# Side-chain changes in a minibinder against anaphase-promoting complex subunit 2

A protein surface that mixes aromatic rings and methionines with polar groups poses a double problem: a binder has to shield the nonpolar atoms from water without leaving buried polar atoms short of hydrogen-bond partners. The largely helical site considered here, on anaphase-promoting complex subunit 2 from flowering plants (Mesangiospermae), was such a surface. All structures and outcomes below were computed, and none came from measurement.

Target sequence: MIDSSKTSVYGGSCEELLVGDEEGERCVASIEDQIRIEMTIYEKFIMGMLTNFGSMALDRIHNTLKMFCVADPTYDKSLQQLQSFLSGLVSEEKLELRDGMYFLKK

Starting minibinder, 94 residues: SPEEEEERIEELIEFYKFILERIKIYIRRFKEVGKDDPGRLRRYYRLLFMLDFAQEIVKGIEKRADNEEIRELAELFKEVIEEIEELVYEYENQ

Co-folded model of the target and the binder:
């Protein structure tokens, strides 16, 4: 059972183990790898949402991530952090931003 | 390209499966929590969110896919929608 009733320990259940088969001990690489994993999870979720709904505003994407990405890992980004991440996807031509709505780039 | 289309369909299927499993967890948790739990109102609002979101998922599926696995997922979403509707009704009439 996934523990969706997490209470006062906001970071406790969202800490993912680094699943490196040969990752080694480079602290900097480990931190960057963890960020990349988090970005990959959110990116795939966002792509699925946009595929199904066609387009979504920043606030809606944010609220949906908050609702569904609760325990493994917990989505704890601010709206500004999400906006920065989405802007990166637009720059990578994975998304388009038109009139405050994000679309999948064809 | 056919490869890009197939990969996008596979990603969409993974997305639906993820959402469906998360909804089932929320349903189970709601049933397990006692009626005197101080967080029960918050869980009720989460069920309402899940209900609305699942209904939108089904609408999205009906507009797009001929994929058999996606159609099967739509039926599963309809099942959890019915289950949530029952829980919502019981909560509102307790």
């Amino acid at each position: 059972m996934i523990d969706s009733s997490k209470t006062s320990v906001y970071g406790g259940s969202c800490e993912e183990l680094l699943v490196g088969d040969e990752e080694g001990e480079r602290c900097v690489a480990s931190i960057e790898d963890q960020i990349r994993i988090e970005m990959t999870i959110y990116e795939k979720f966002i792509m699925g949402m946009l595929t199904n709904f066609g387009s979504m505003a920043l606030d809606r994407i944010h609220n949906t991530l908050k609702m569904f990405c609760v325990a493994d890992p917990t989505y704890d980004k601010s709206l500004q952090q999400l906006q920065s991440f989405l802007s990166g996807l637009v720059s990578e031509e994975k998304l388009e931003l038109r009139d405050g709505m994000y679309f999948l780039k064809k | 390209s056919p490869e890009e289309e197939e990969e996008r369909i596979e990603e969409l299927i993974e997305f639906y499966k993820f959402i469906l499993e998360r909804i089932k967890i929320y349903i189970r948790r709601f049933k397990e929590v006692g009626k005197d739990d101080p967080g029960r109102l918050r869980r009720y609002y989460r069920l309402l969110f899940m209900l609305d979101f699942a209904q939108e998922i089904v609408k999205g599926i009906e507009k797009r896919a001929d994929n058999e696995e996606i159609r099967e997922l739509a039926e599963l979403f309809k099942e959890v929608i019915e289950e949530i509707e029952e829980l919502v009704y019981e909560y509102e009439n307790q």

Each mutant was made from the running best, initially the starting design, and compared with it. Target residues are marked as such, and all others belong to the binder.

## The aromatic patch and its polar edge

The first mutant, F53L, replaced a ring on the binder's second helix that lay against target F53, T64 and F68. The variant showed greatly reduced predicted binding and was discarded. Leucine still met both target phenylalanines, but contact with target T64 passed to binder F49. The smaller, branched side chain probably filled this space less well than a flat ring.

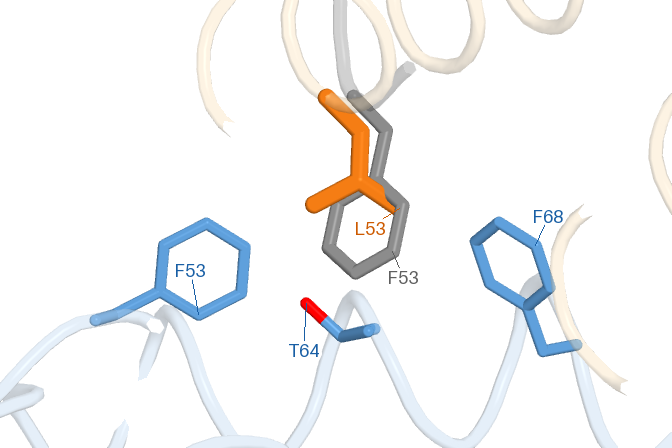
Binder F53L, with the old side chain in gray, the new one in orange, and target F53, T64 and F68 in blue. Only one of the repeated predictions is pictured each time, with dashes for its possible hydrogen bonds; the description keeps to bonds found in a majority of the models.

R64A shortened a loop arginine that hydrogen-bonded to the backbone of target T51 and rested on target N52. In the predictions, this binder underperformed the running best and was dropped. Alanine made no lasting contact with the target, suggesting that a methyl group offered this polar edge too little.

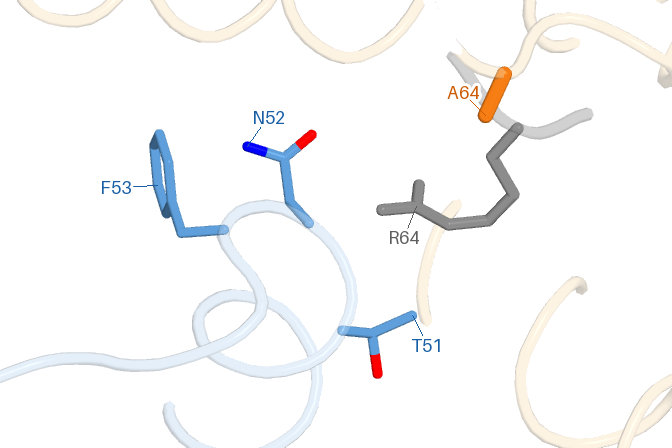
Binder R64A beside target T51, N52 and F53.

## The periphery of the two helices

R29Q removed a positive charge from a first-helix position with no persistent target contact. Its computed effect on binding was neutral, and R29 was retained. Glutamine was likewise unengaged, so the charge appeared to matter little.

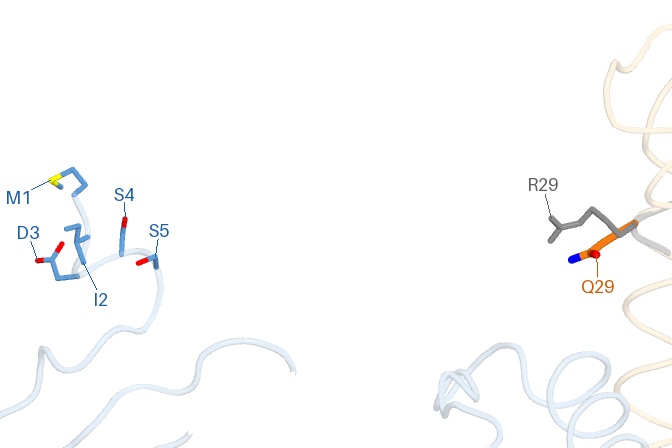
Binder R29Q with target M1, I2, D3, S4 and S5.

E56M replaced a second-helix glutamate that leaned on target F53. Introduced into the running best, the change preserved modelled binding, but it was not carried forward. Methionine touched the same ring, and the methylene groups of glutamate may already have supplied what that contact required.

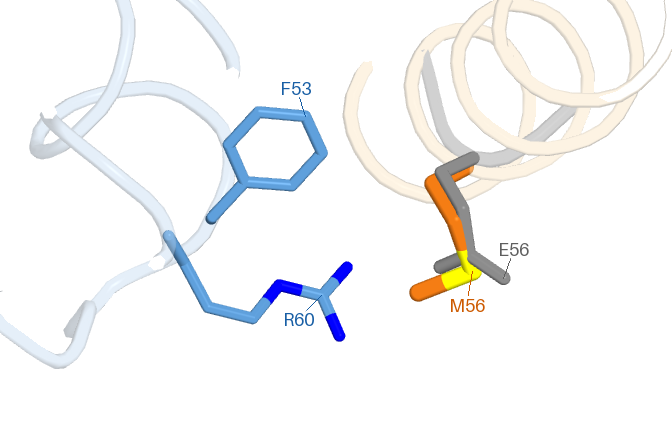
Binder E56M near target F53 and R60.

E32A trimmed a first-helix glutamate that had no regular partner on the target. The variant was predicted to engage the target about as strongly as the running best, which stayed in place. Alanine found no partner either. Binder F53 gained contact with target M49, without evident benefit.

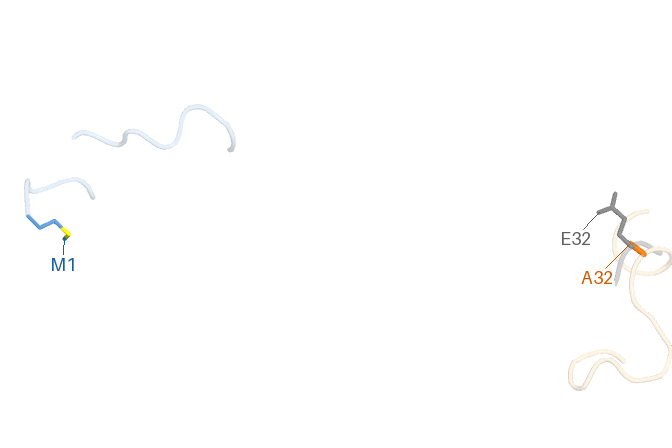
Binder E32A with target M1.

## The helical face across target F45, T51 and M67

I19V removed one carbon from a first-helix side chain that touched target F45 and F68. Against the running best, the predicted advantage went to the variant, which became the new running best. Valine kept both contacts. Binder F49 moved from target F68 to target T64, binder F53 reached target M49, and R64 settled against target T51. A smaller nonpolar residue may have let the surrounding side chains seat more comfortably.

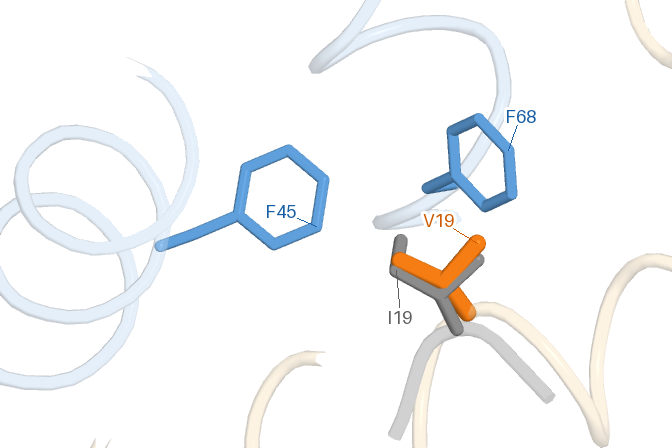
Binder I19V with target F45 and F68.

L12F, made in the I19V design, put a ring where a first-helix leucine met target T51. The variant showed much weaker computed binding and was rejected. Phenylalanine still met target T51, and F49 regained target F68. However, Y16 no longer lay against target N52, nor R22 against target F68, and Y26 lost its hydrogen bond to the backbone of target M67. The added bulk possibly disturbed the fit along the whole helix.

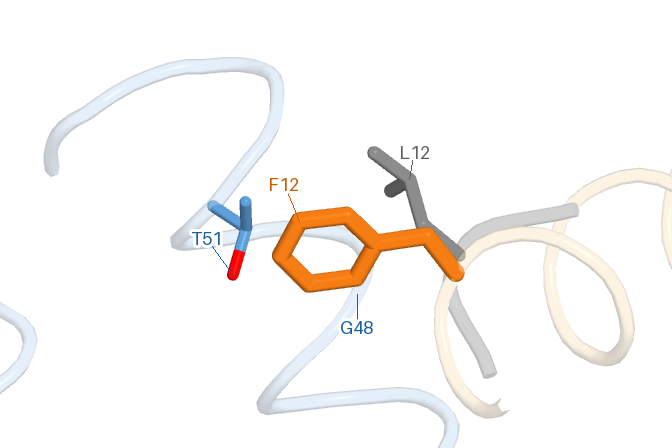
Binder L12F beside target G48 and T51.

F49M exchanged a second-helix ring, in contact with target T64 and M67, for a flexible thioether. This binder was predicted to underperform the running best and was set aside. Methionine retained only target M67, while R46 lost that residue and R64 ceased to pack against target T51. New contacts, from R8 to target T51 and from binder F53 to target M67, apparently could not replace the ring's broad surface.

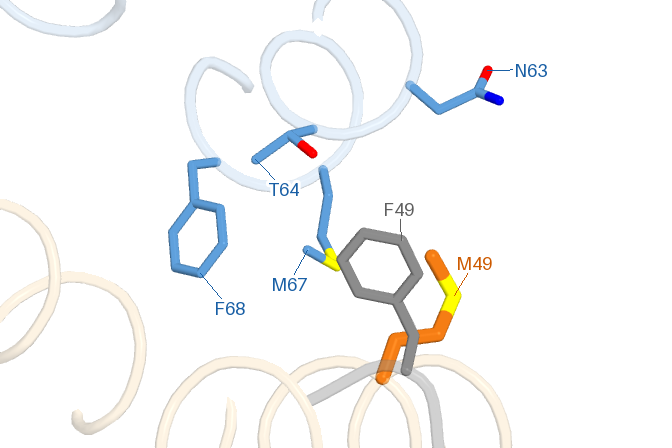
Binder F49M with target N63, T64, M67 and F68.

L12R placed a long, charged side chain where leucine adjoined target T51. The modelled effect was a reduction in binding, and leucine stayed. Arginine kept the contact, E14 formed a salt bridge with target K44, and F49 regained target F68. Against this, the Y26 hydrogen bond disappeared, as did the packing of M50 against target M67 and of R64 against target T51. Both replacements at position 12 were larger than leucine and both cost the Y26 bond, which suggested limited room.

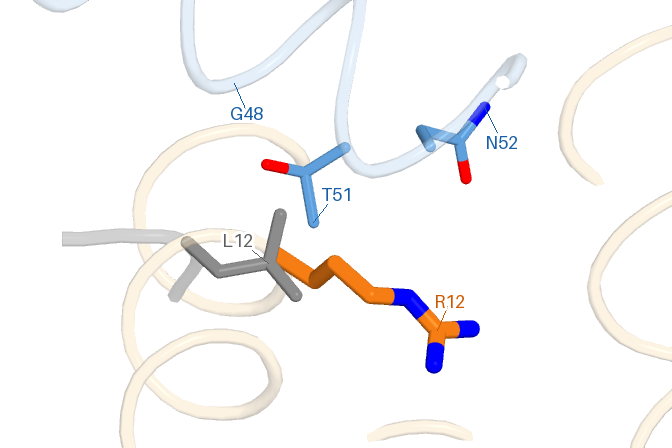
Binder L12R near target G48, T51 and N52.

R22Y substituted tyrosine for a first-helix arginine lying along target F68. Built into the running best, the change was predicted to loosen binding severely and was not kept. Tyrosine touched target F68 and V70 and hydrogen-bonded to the backbone of target M67, while Y26 lost its own bond to that backbone. Contacts around target T51 and N52 also shifted. The new tyrosine may have displaced a better-placed interaction.

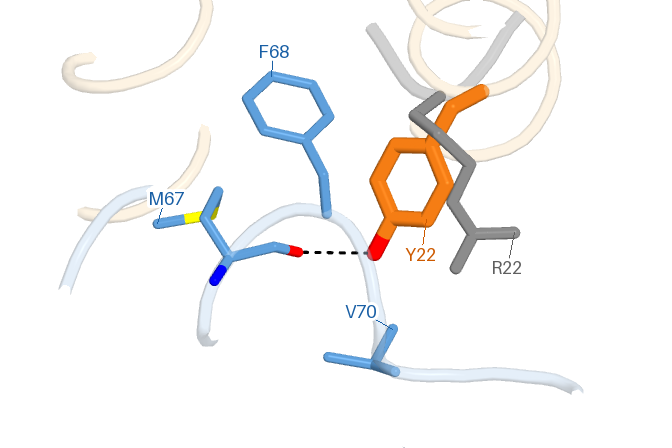
Binder R22Y with target M67, F68 and V70.

## Target N52 and the neighboring phenylalanines

R64Q put a neutral amide in place of the loop arginine, which now both touched target T51 and hydrogen-bonded to its backbone. The variant was predicted to engage the target more strongly than the running best, and R64Q was carried forward with I19V. Glutamine only grazed target T51 and N52, but the backbone of I61 gained a hydrogen bond to target N52. A mid-sized polar residue may have supported a local arrangement that neither arginine nor alanine favored.

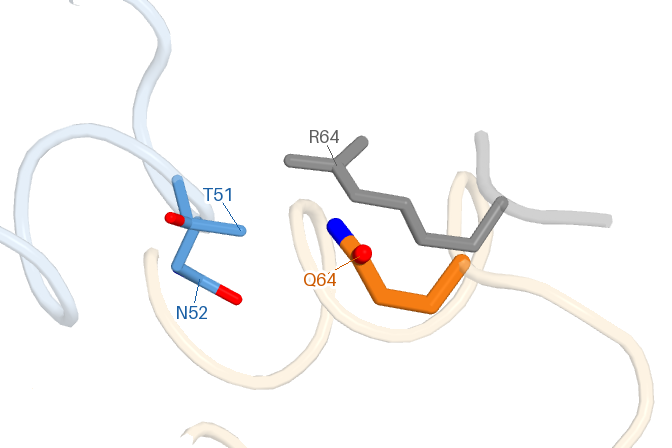
Binder R64Q beside target T51 and N52.

F53L was next made in this doubly changed design, where the binder's ring contacted target M49, F53, T64 and F68. The computed advantage lay with the running best by a wide margin, so phenylalanine remained. Leucine reached only the two target rings, M50 lost target M67, and the I61 hydrogen bond disappeared. In both backgrounds, leucine seemed too small to span the patch.

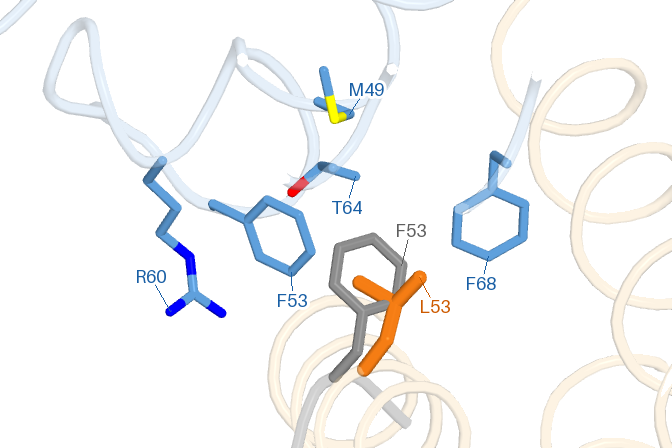
Binder F53L among target M49, F53, R60, T64 and F68.

Y16S shortened a first-helix tyrosine that lay against target N52 and hydrogen-bonded to it. The variant showed sharply reduced predicted binding and was discarded. Serine had no stable target contact. Although L12 picked up target N52, I23 lost target F68, binder F53 lost target M49, and I57 lost target F53. The ring probably served both as a packing surface and as a spacer that brought the hydroxyl within reach.

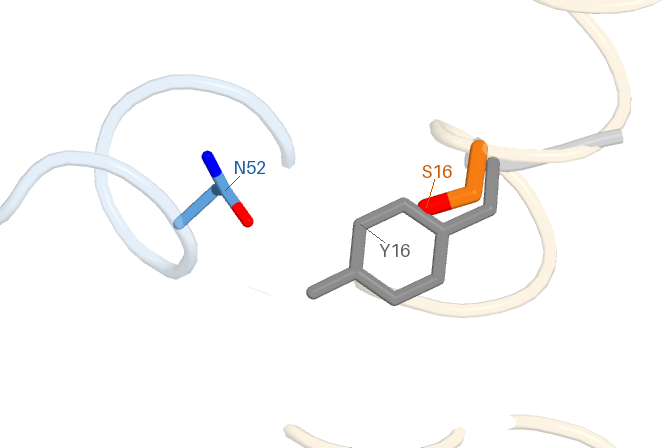
Binder Y16S with target N52.

V19H introduced an imidazole where valine now touched target F68. As modelled, this binder fell short of the running best, and valine was retained. Histidine contacted target F45 and F68, F18 reached target P73, and R22 bonded to the backbone of target D72, whereas binder F53 lost target M49. Despite the added contacts, a larger, more polar group seemed ill suited to a place where valine had also surpassed isoleucine.

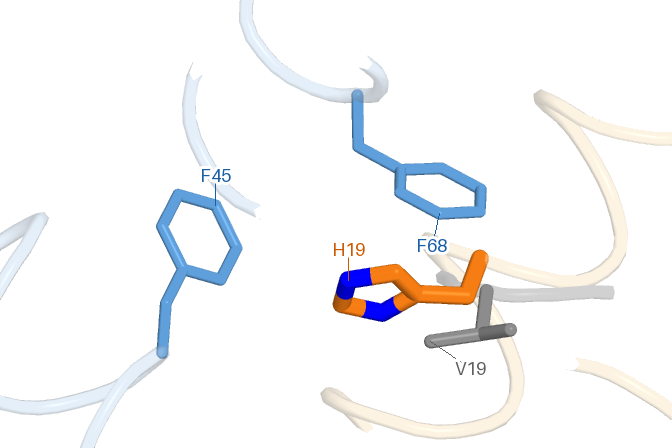
Binder V19H with target F45 and F68.

I57A cut back a second-helix isoleucine resting on target F53. Judged against the running best, its predicted effect was weaker binding, and it was dropped. Alanine only brushed target N52 and F53, presumably leaving the target ring less well covered.

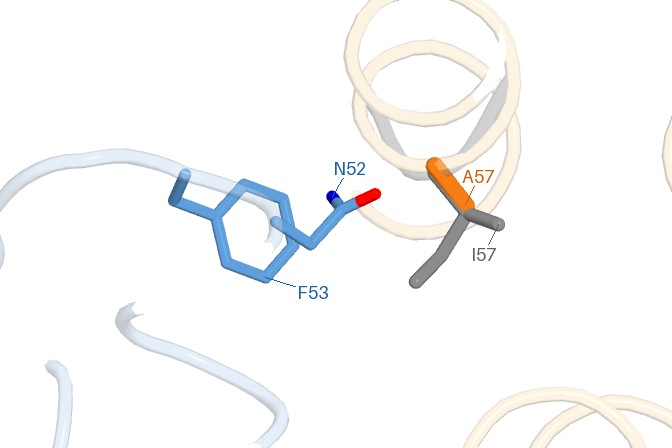
Binder I57A near target N52 and F53.

I61A truncated the second-helix residue whose backbone hydrogen-bonded to target N52. Placed in the running best, the change loosened computed binding and was not adopted. Alanine scarcely reached target N52 and I57 lost target F53, although R8 gained target T51 and L12 gained target N52. Since alanine has the same backbone groups, the isoleucine side chain probably helped to position them.

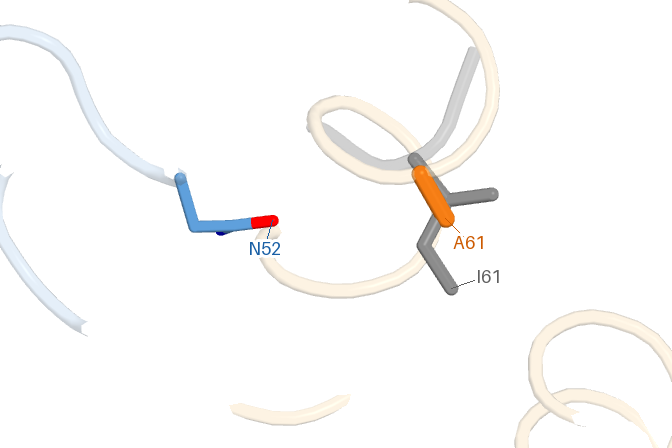
Binder I61A beside target N52.

## The first helix beside Y26

I25D put a negative charge at a first-helix position that had no sustained contact with the target. The predicted comparison with the running best was a tie, and I25 was kept. Aspartate also stayed clear of the target, which likely explained the tolerance of such different chemistry.

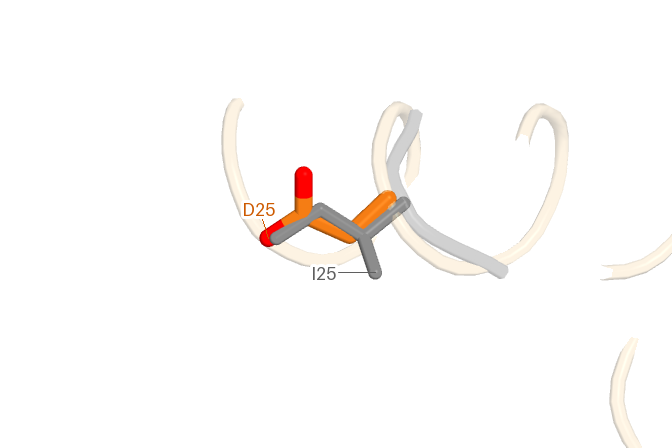
Binder I25D, with no target residue near enough to be drawn.

## The interface as a whole

The best design overall carried I19V and R64Q. Its predicted binding was far better than that of the starting design, and its interface was modelled with confidence.

Final sequence: SPEEEEERIEELIEFYKFVLERIKIYIRRFKEVGKDDPGRLRRYYRLLFMLDFAQEIVKGIEKQADNEEIRELAELFKEVIEEIEELVYEYENQ

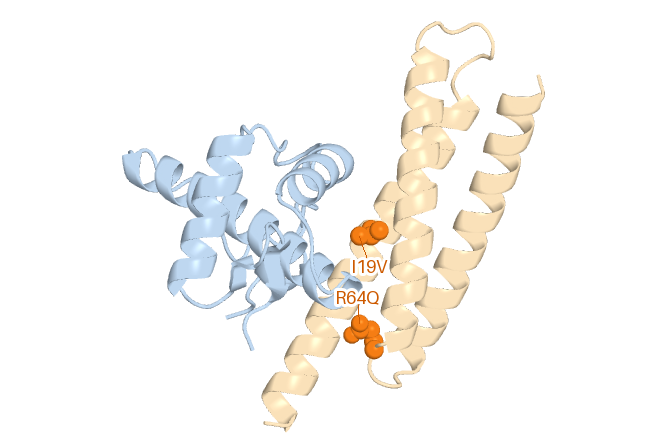
The final complex, with the target in pale blue, the binder in pale orange, and the side chains introduced by I19V and R64Q as orange spheres.

The predictions favored an aromatic ring at binder position 53, spanning target M49, F53, T64 and F68, and another at position 49, over target T64 and M67. They preferred compact valine at 19 and leucine at 12, with isoleucine at 57 covering target F53. Arginine at 22 and tyrosine at 26 bonded to the backbones of target F68 and M67, respectively. Y26 was never varied, nor were F15, F18 and M50, which added nonpolar contacts. Around target N52, the favored combination was tyrosine at 16, isoleucine at 61 and glutamine at 64.

The changes to avoid, by these predictions, were extra bulk at 12 or 19, tyrosine at 22, loss of the ring at 16, 49 or 53, and truncation to alanine at 57, 61 or 64. The substitutions tried at 25, 29, 32 and 56 made little difference. Overall, the models favored side chains sized to keep both helices seated, and new contacts often failed to help when existing ones were lost.